# Nanobody variants against a Pseudomonas DUF3077 domain-containing protein

The surface this nanobody covers is largely helical, with a short loop running through it and a mix of aromatic, aliphatic, acidic and small polar side chains. It belongs to a DUF3077 domain-containing protein from Pseudomonas, and the sequence used may represent just one domain. All structures and outcomes here are predictions from models, and none has been checked by experiment.

Target sequence: MNNDSPFIATVALEYPAPPAVQTILDSLGQVERGALAKRLNYLAKGHGDNSADFDWGVCVGYADMLFLTGRIDSYKQEALAKHAKELRSSR

Starting nanobody: EVQLLESGGGLVQPGGSLRLSCAASGRTFSILAMAWFRQAPGKERELVSEINVVGNTIYADSVKGRFTISRDNSKNTLYLQMNSLKPEDTAVYYCNAAIRVGTGFEHYWGQGTLVTVSS

In silico complex, binder last:
Amino acid sequence: MNNDSPFIATVALEYPAPPAVQTILDSLGQVERGALAKRLNYLAKGHGDNSADFDWGVCVGYADMLFLTGRIDSYKQEALAKHAKELRSSR
Amino acid sequence: EVQLLESGGGLVQPGGSLRLSCAASGRTFSILAMAWFRQAPGKERELVSEINVVGNTIYADSVKGRFTISRDNSKNTLYLQMNSLKPEDTAVYYCNAAIRVGTGFEHYWGQGTLVTVSS
Repeated sequence: MNNDSPFIATVALEYPAPPAVQTILDSLGQVERGALAKRLNYLAKGHGDNSADFDWGVCVGYADMLFLTGRIDSYKQEALAKHAKELRSSR
Repeated sequence: EVQLLESGGGLVQPGGSLRLSCAASGRTFSILAMAWFRQAPGKERELVSEINVVGNTIYADSVKGRFTISRDNSKNTLYLQMNSLKPEDTAVYYCNAAIRVGTGFEHYWGQGTLVTVSS
């Protein structure tokens, strides 16, 4: 049986993040936390053939979905988007 | 630009109720995420509650079950119903609007309305 969920749930953030972003990660369940951490890691360091804009867009999309579904407030949405933009600018 | 004007603050005894209103103008109200923040003397401004563009709400743990945020898009008005008020709810309450613009954000603040809960 394919068990991709345990793999994603073990992914930890590899790069420093502002306190607001760490608070978002701490508020998520294991799978969601791992998924977000993975995408932030990809944005920071690169992944395969992904452009920096692709990785950035994925992170912003996660921030928007978390906001729309009521998981984070607009302040946390903005903090995550700002961090993603900062990571994009460094790459 | 968005203009926000709070009203409904005042002095109330512990256990009492107040209803705050925030009138908004200047942009289409339905596309704004609306929030109440509060700031007690000597403390940082804190989120009390937010209602987003699709009606999902978030509450600070300290007010859950006692406060209810709502919006009336036809009247361009945000509300906060505050029940079972406690002295620790004493603060200036601020209306806030946020809108995502491209990859950035715009924020607007009202001037605040004072709520005092005192025996």

Residues are numbered sequentially along each chain, without an antibody numbering scheme. On the target, W56, V60, D64, F67, L68 and T69 form a helical stretch, G70, I72 and D73 lie in the loop, and S74, Y75, Q77, E78 and A81 belong to the next helix.

In the starting design, the nanobody's CDR1 and CDR2 gather around target F67, L68 and the loop, while framework residue L47 rests against target D73. CDR3 spans both helices, from target W56 and D64 to E78 and A81. Every mutation is in the nanobody, and each variant is built on and compared with the current lead, which at first is the starting design.

## 1. F105W

F105W, in CDR3, is predicted to be neutral, and the starting design remains the lead. The phenylalanine lies against target Q77, E78 and A81. Tryptophan gives up A81, reaches F67 and S74, and forms a hydrogen bond with Q77, as does nanobody R100 in this variant. The site evidently has room for a larger ring, but the added contacts bring no net gain.

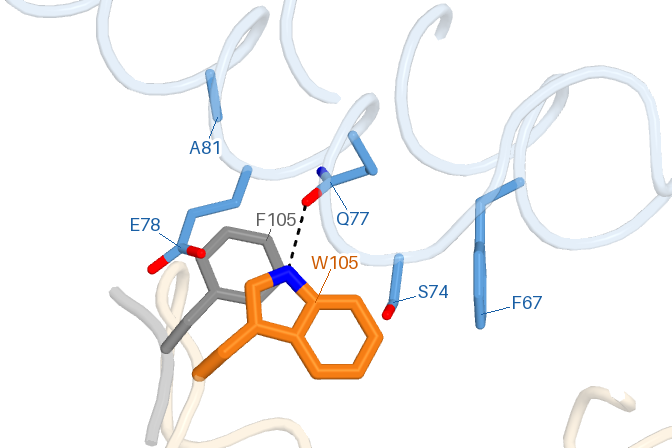
F105W beside target F67, S74, Q77, E78 and A81, with the old side chain in gray, the new one in orange and target residues in blue. Throughout, dashed lines are the polar contacts of just the one model drawn; some don't hold up in repeat predictions, and the text doesn't count them.

## 2. R100M

With R100M, the modelled interaction gets weaker, and the mutation is dropped. In the current lead, this CDR3 arginine forms a salt bridge with target D64. Methionine is also long and flexible but has no charge to pair with a carboxylate, and the variant cannot be placed reliably on the target. The likely reading is that the charge pair helps anchor CDR3.

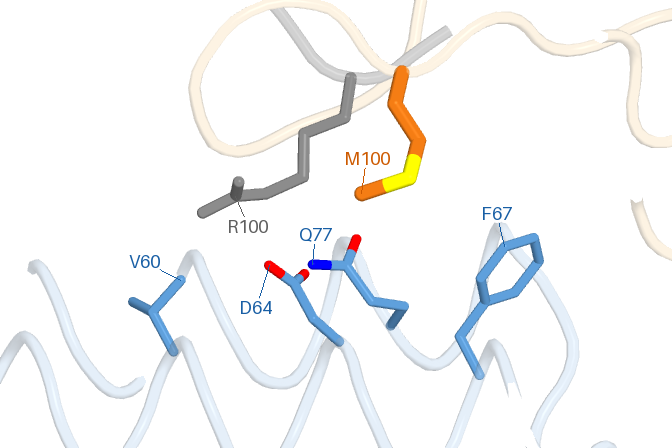
R100M with target V60, D64, F67 and Q77.

## 3. N52F

N52F is predicted to be strongly deleterious and is not kept. The CDR2 asparagine sits against target F67 and hydrogen-bonds to the backbone of F67 and L68, near the end of their helix. Carbonyls at a helix end often lack partners, so a small amide suits the spot. Phenylalanine cannot supply those bonds and needs more space, which may be why the model finds no dependable binding arrangement.

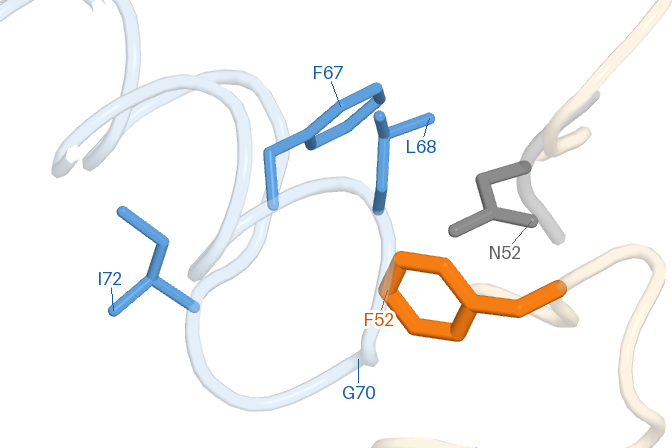
N52F with target F67, L68, G70 and I72.

## 4. F105L

F105L is predicted to be beneficial, and this variant becomes the current lead. Where phenylalanine touches target Q77, E78 and A81, leucine settles against F67, S74 and Q77. Nanobody L32 now meets F67 as well, and nanobody T103 gains contact with V60 and a hydrogen bond from its own backbone to Q77. Nanobody I58 loses contact with target I72.

Reaching F67 cannot be the whole explanation, since tryptophan does that too. The compact, branched leucine plausibly fills the space between the helices while letting its neighbours seat more closely.

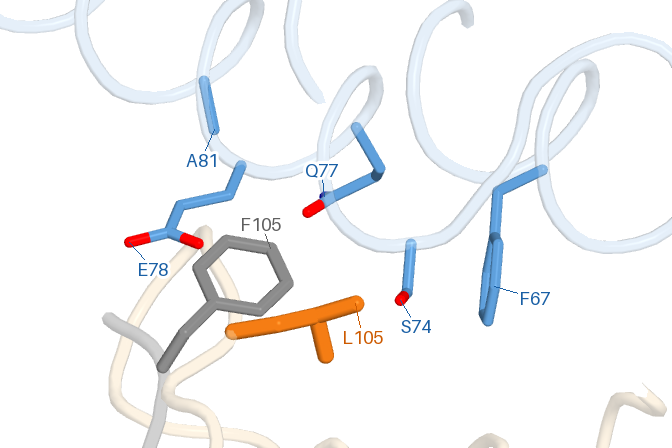
F105L with target F67, S74, Q77, E78 and A81.

## 5. E50V

The modelled interaction gets much weaker with E50V, so the lead keeps its glutamate. This CDR2 residue lies against target D73 and S74 and hydrogen-bonds to both the side chain and the backbone of S74. A carboxylate is well suited to the exposed backbone amides at the start of a helix. Valine is shorter and has no polar group to replace it, and the position of the variant on the target becomes uncertain.

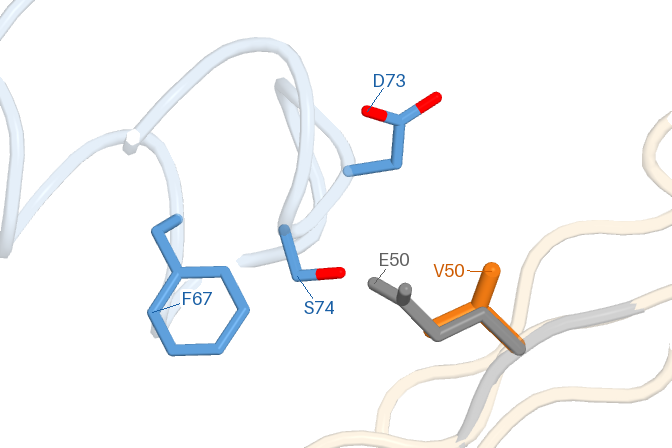
E50V, with the variant overlaid on the earlier design's pose, beside target F67, D73 and S74.

## 6. H107R

H107R, in CDR3, is predicted to be strongly deleterious and is set aside. In the current lead, histidine rests against target S74, Y75 and E78 and hydrogen-bonds to S74 and E78. Arginine still bonds to S74, touches Y75 and forms a salt bridge with E78, which looks attractive locally.

Elsewhere, however, nanobody L32 and L105 both lose target F67, and the T103 backbone loses its bond to Q77, while I58 regains I72. The longer side chain may shift the nanobody enough to cost more than the salt bridge returns.

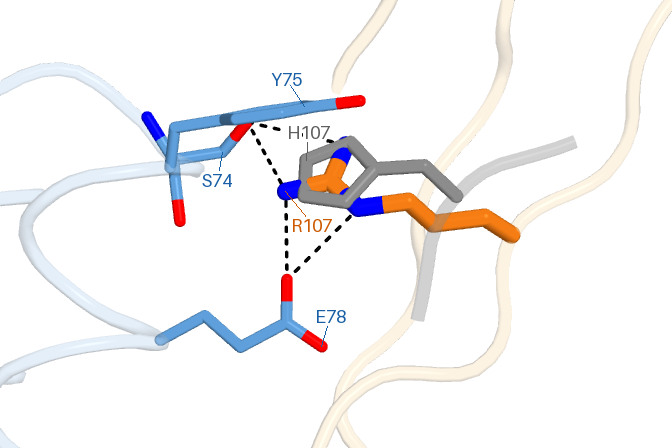
H107R with target S74, Y75 and E78.

## 7. L32W

L32W weakens the modelled interaction, and the lead is unchanged. The CDR1 leucine contributes to the nonpolar contacts around target F67, whereas tryptophan makes no consistent contact with the target. Although an indole could in principle stack with F67, it may be too bulky to take the leucine's place.

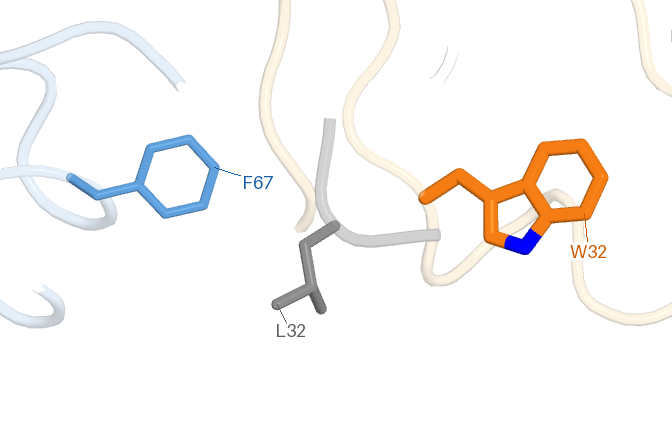
L32W with target F67.

## 8. T103F

The prediction for T103F is neutral, and threonine stays. Both residues, in CDR3, lie against target W56 and V60, and both preserve the backbone hydrogen bond to Q77. That bond needs no particular side chain, and the nonpolar patch appears open enough to accept either size without rewarding the larger one.

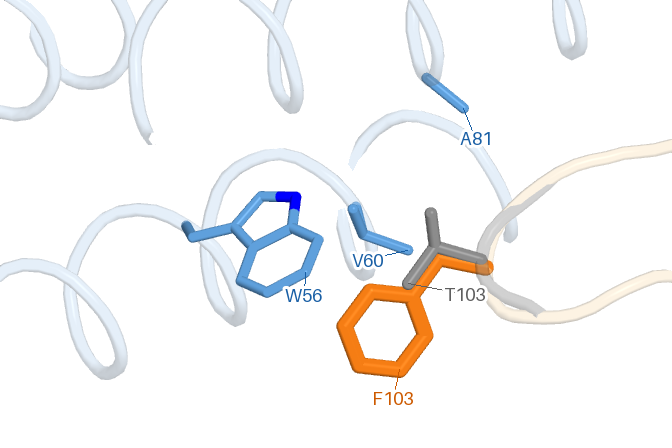
T103F with target W56, V60 and A81.

## 9. L105P

With L105P, the modelled interaction becomes far weaker, and the variant is discarded. Leucine contacts target F67, S74 and Q77, but with proline the model cannot settle on a convincing complex. Proline has less reach, lacks a backbone NH and restricts the chain, so it probably disturbs the shape of CDR3 as well as the packing. Nonpolar character alone is not enough here.

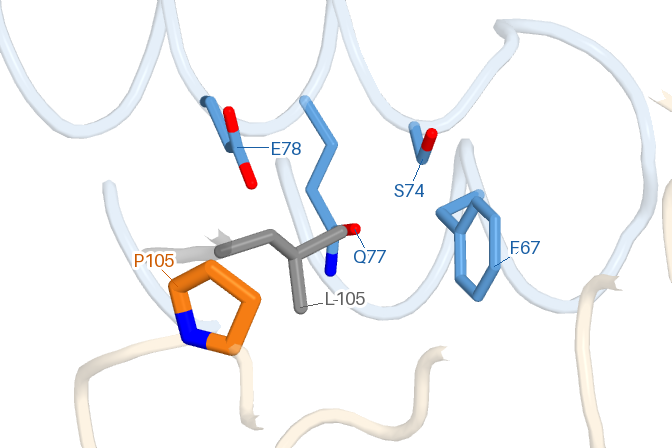
L105P with target F67, S74, Q77 and E78.

## 10. H107S

H107S is predicted to be deleterious and is not carried forward. Histidine spans target S74, Y75 and E78, with hydrogen bonds to S74 and E78, while serine only grazes Y75. Serine is polar but seems too short to bridge the gap. Taken with the arginine result, this suggests that the position needs a polar side chain of about histidine's size and shape.

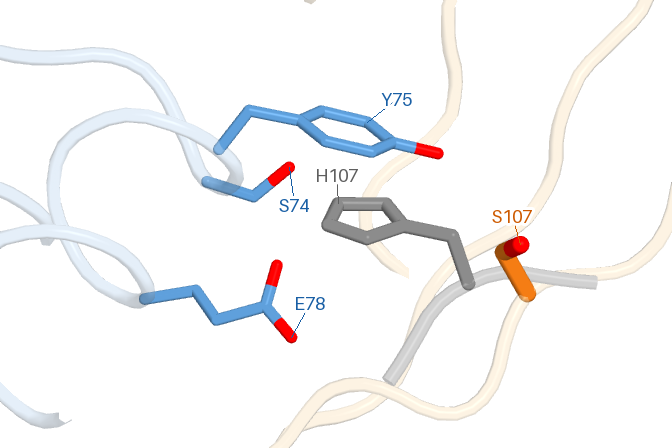
H107S with target S74, Y75 and E78.

## 11. L105E

A strongly deleterious effect is predicted for L105E, so leucine is retained. Its contacts with target F67, S74 and Q77 give way to a complex too uncertain to interpret. Glutamate would put a negative charge beside an aromatic ring and near target E78. Both the cost of burying that charge and repulsion from the acidic neighbour could contribute.

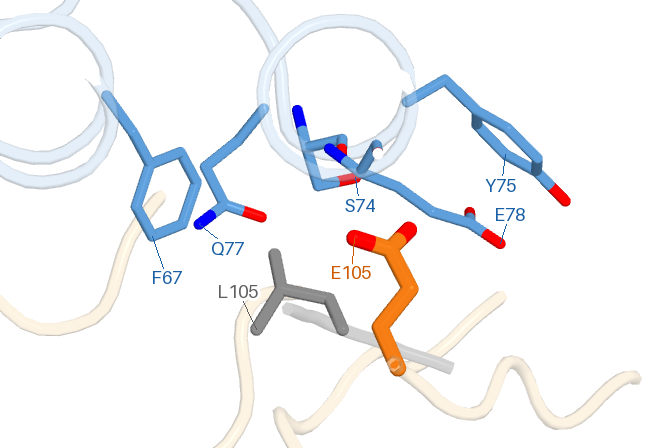
L105E, with the variant overlaid on the earlier design's pose, beside target F67, S74, Y75, Q77 and E78.

## 12. A33S

A33S makes the modelled interaction much weaker and is rejected. The methyl group of this CDR1 alanine sits against target F67, which serine scarcely reaches. Nanobody L32 also loses F67 and H107 no longer lies closely against S74, although I58 regains I72. The change adds just a hydroxyl, so the large penalty suggests a snug, nonpolar spot with little tolerance for a polar group.

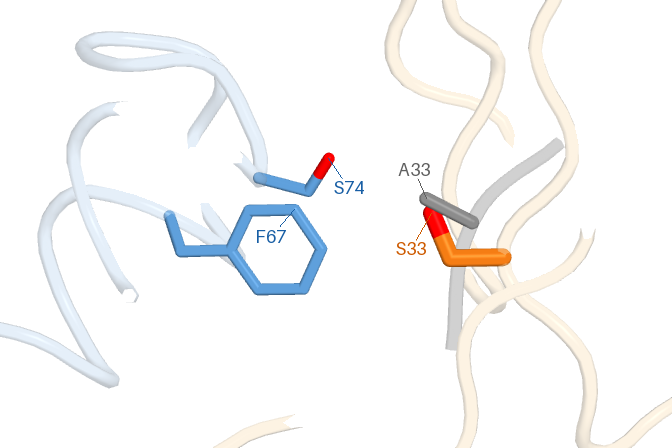
A33S with target F67 and S74.

## 13. A98T

A98T is predicted to be strongly deleterious, and the lead keeps alanine. This CDR3 alanine has only marginal contact with target S74, while threonine presses against it and forms a hydrogen bond. At the same time, nanobody T103 loses W56, V60 and its backbone bond to Q77. The branched side chain near the base of CDR3 may displace the far part of the loop, trading a broad contact for a local one.

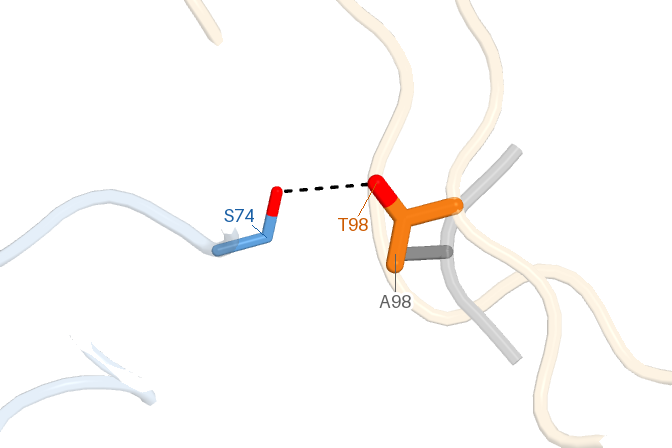
A98T with target S74.

## 14. L105R

The modelled interaction weakens sharply with L105R, which is also left behind. Like leucine, arginine lies against target F67 and S74, and it meets Q77 through a hydrogen bond. Yet nanobody L32 and A33 both lose F67 and the T103 backbone loses Q77, while I58 regains I72. Since glutamate also fares badly, charge of either sign appears unsuitable here, and arginine's length may further disrupt the cluster around F67.

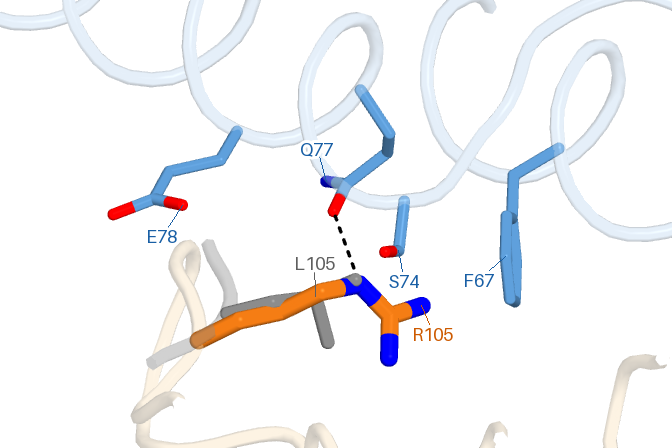
L105R with target F67, S74, Q77 and E78.

## 15. N96W

For N96W, the predicted effect is strongly deleterious, and asparagine stays. This residue at the start of CDR3 only brushes target Y75, and with tryptophan no trustworthy placement emerges. The contacts do not explain the loss, though a large ring here could crowd Y75 or the nanobody's own side chains.

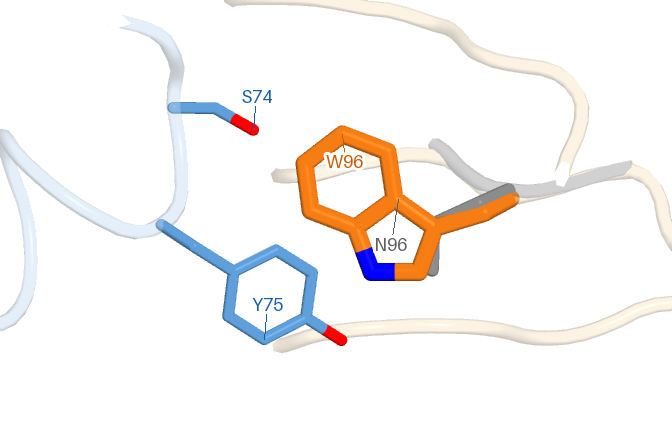
N96W, with the variant overlaid on the earlier design's pose, beside target S74 and Y75.

## 16. V54L

V54L is predicted to be beneficial and joins F105L in the current lead. Valine and leucine at this CDR2 position both rest against target L68, so no new partner accounts for the gain. The longer leucine may simply cover that nonpolar side chain more fully.

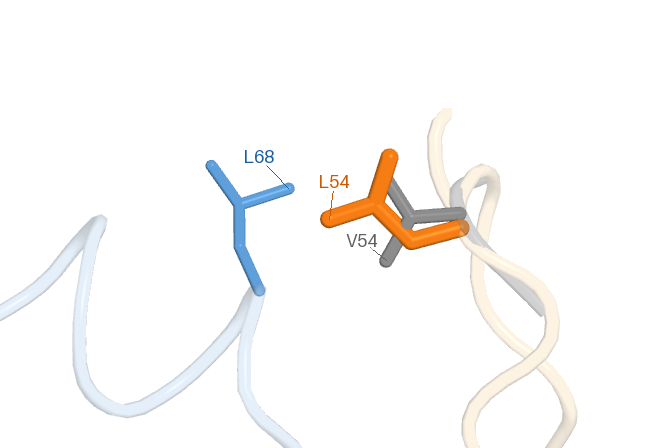
V54L with target L68.

## 17. V101A

V101A comes out neutral in the prediction and is not adopted. Neither valine nor alanine at this CDR3 position makes lasting contact with the target, which is consistent with a side chain that contributes little to the interface.

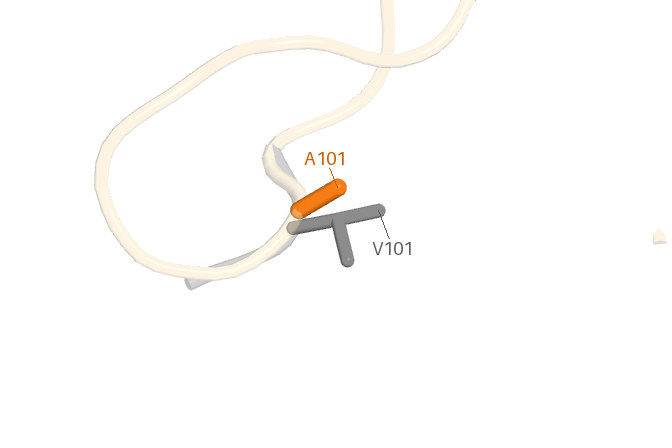
V101A, with no target residue near enough to be drawn.

## The resulting design

The best design overall is V54L/F105L. Its modelled interaction is much stronger than that of the starting nanobody, although confidence in the predicted interface is only moderate. Alongside the CDR contacts, nanobody framework residues F37 and W109 lie against target Y75, and L47 against D73.

Final nanobody: EVQLLESGGGLVQPGGSLRLSCAASGRTFSILAMAWFRQAPGKERELVSEINVLGNTIYADSVKGRFTISRDNSKNTLYLQMNSLKPEDTAVYYCNAAIRVGTGLEHYWGQGTLVTVSS

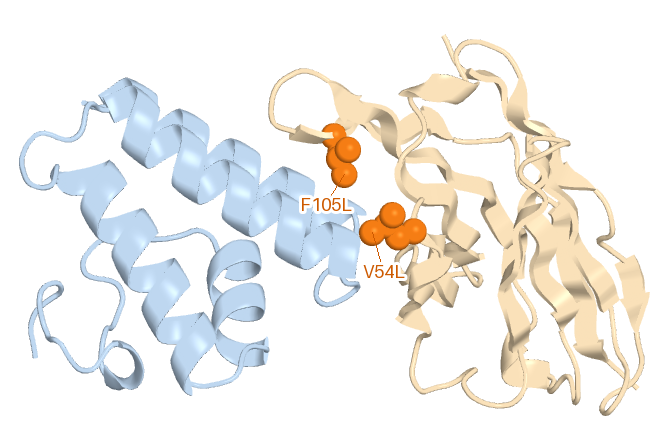
The whole final complex, with the target in pale blue, the nanobody in pale orange and the side chains changed by V54L/F105L as orange spheres.

## What this target wants from a binder

The predictions favor close, nonpolar packing around target F67, supplied by nanobody L32, A33 and L105. Leucine is the best residue tried at position 105, where phenylalanine and tryptophan do less well and proline or a charge is very costly. Leucine is also preferred to valine at position 54, against target L68.

Around this core, the predictions favor specific polar partners: nanobody N52 for the backbone of target F67 and L68, E50 for S74, R100 for D64, and H107 for S74 and E78. Nanobody N56 also bonds to the L68 backbone, but its importance is untested. Position 103 accepts threonine or phenylalanine against target W56 and V60, and position 101 accepts valine or alanine.

The models argue against nonpolar replacements for the polar anchors, a hydroxyl at position 33, and the bulkier residues tried at 32, 96 and 98. They also disfavor a new hydrogen bond or salt bridge when it comes at the expense of the packing around target F67 or the hold of CDR3 on W56, V60 and Q77.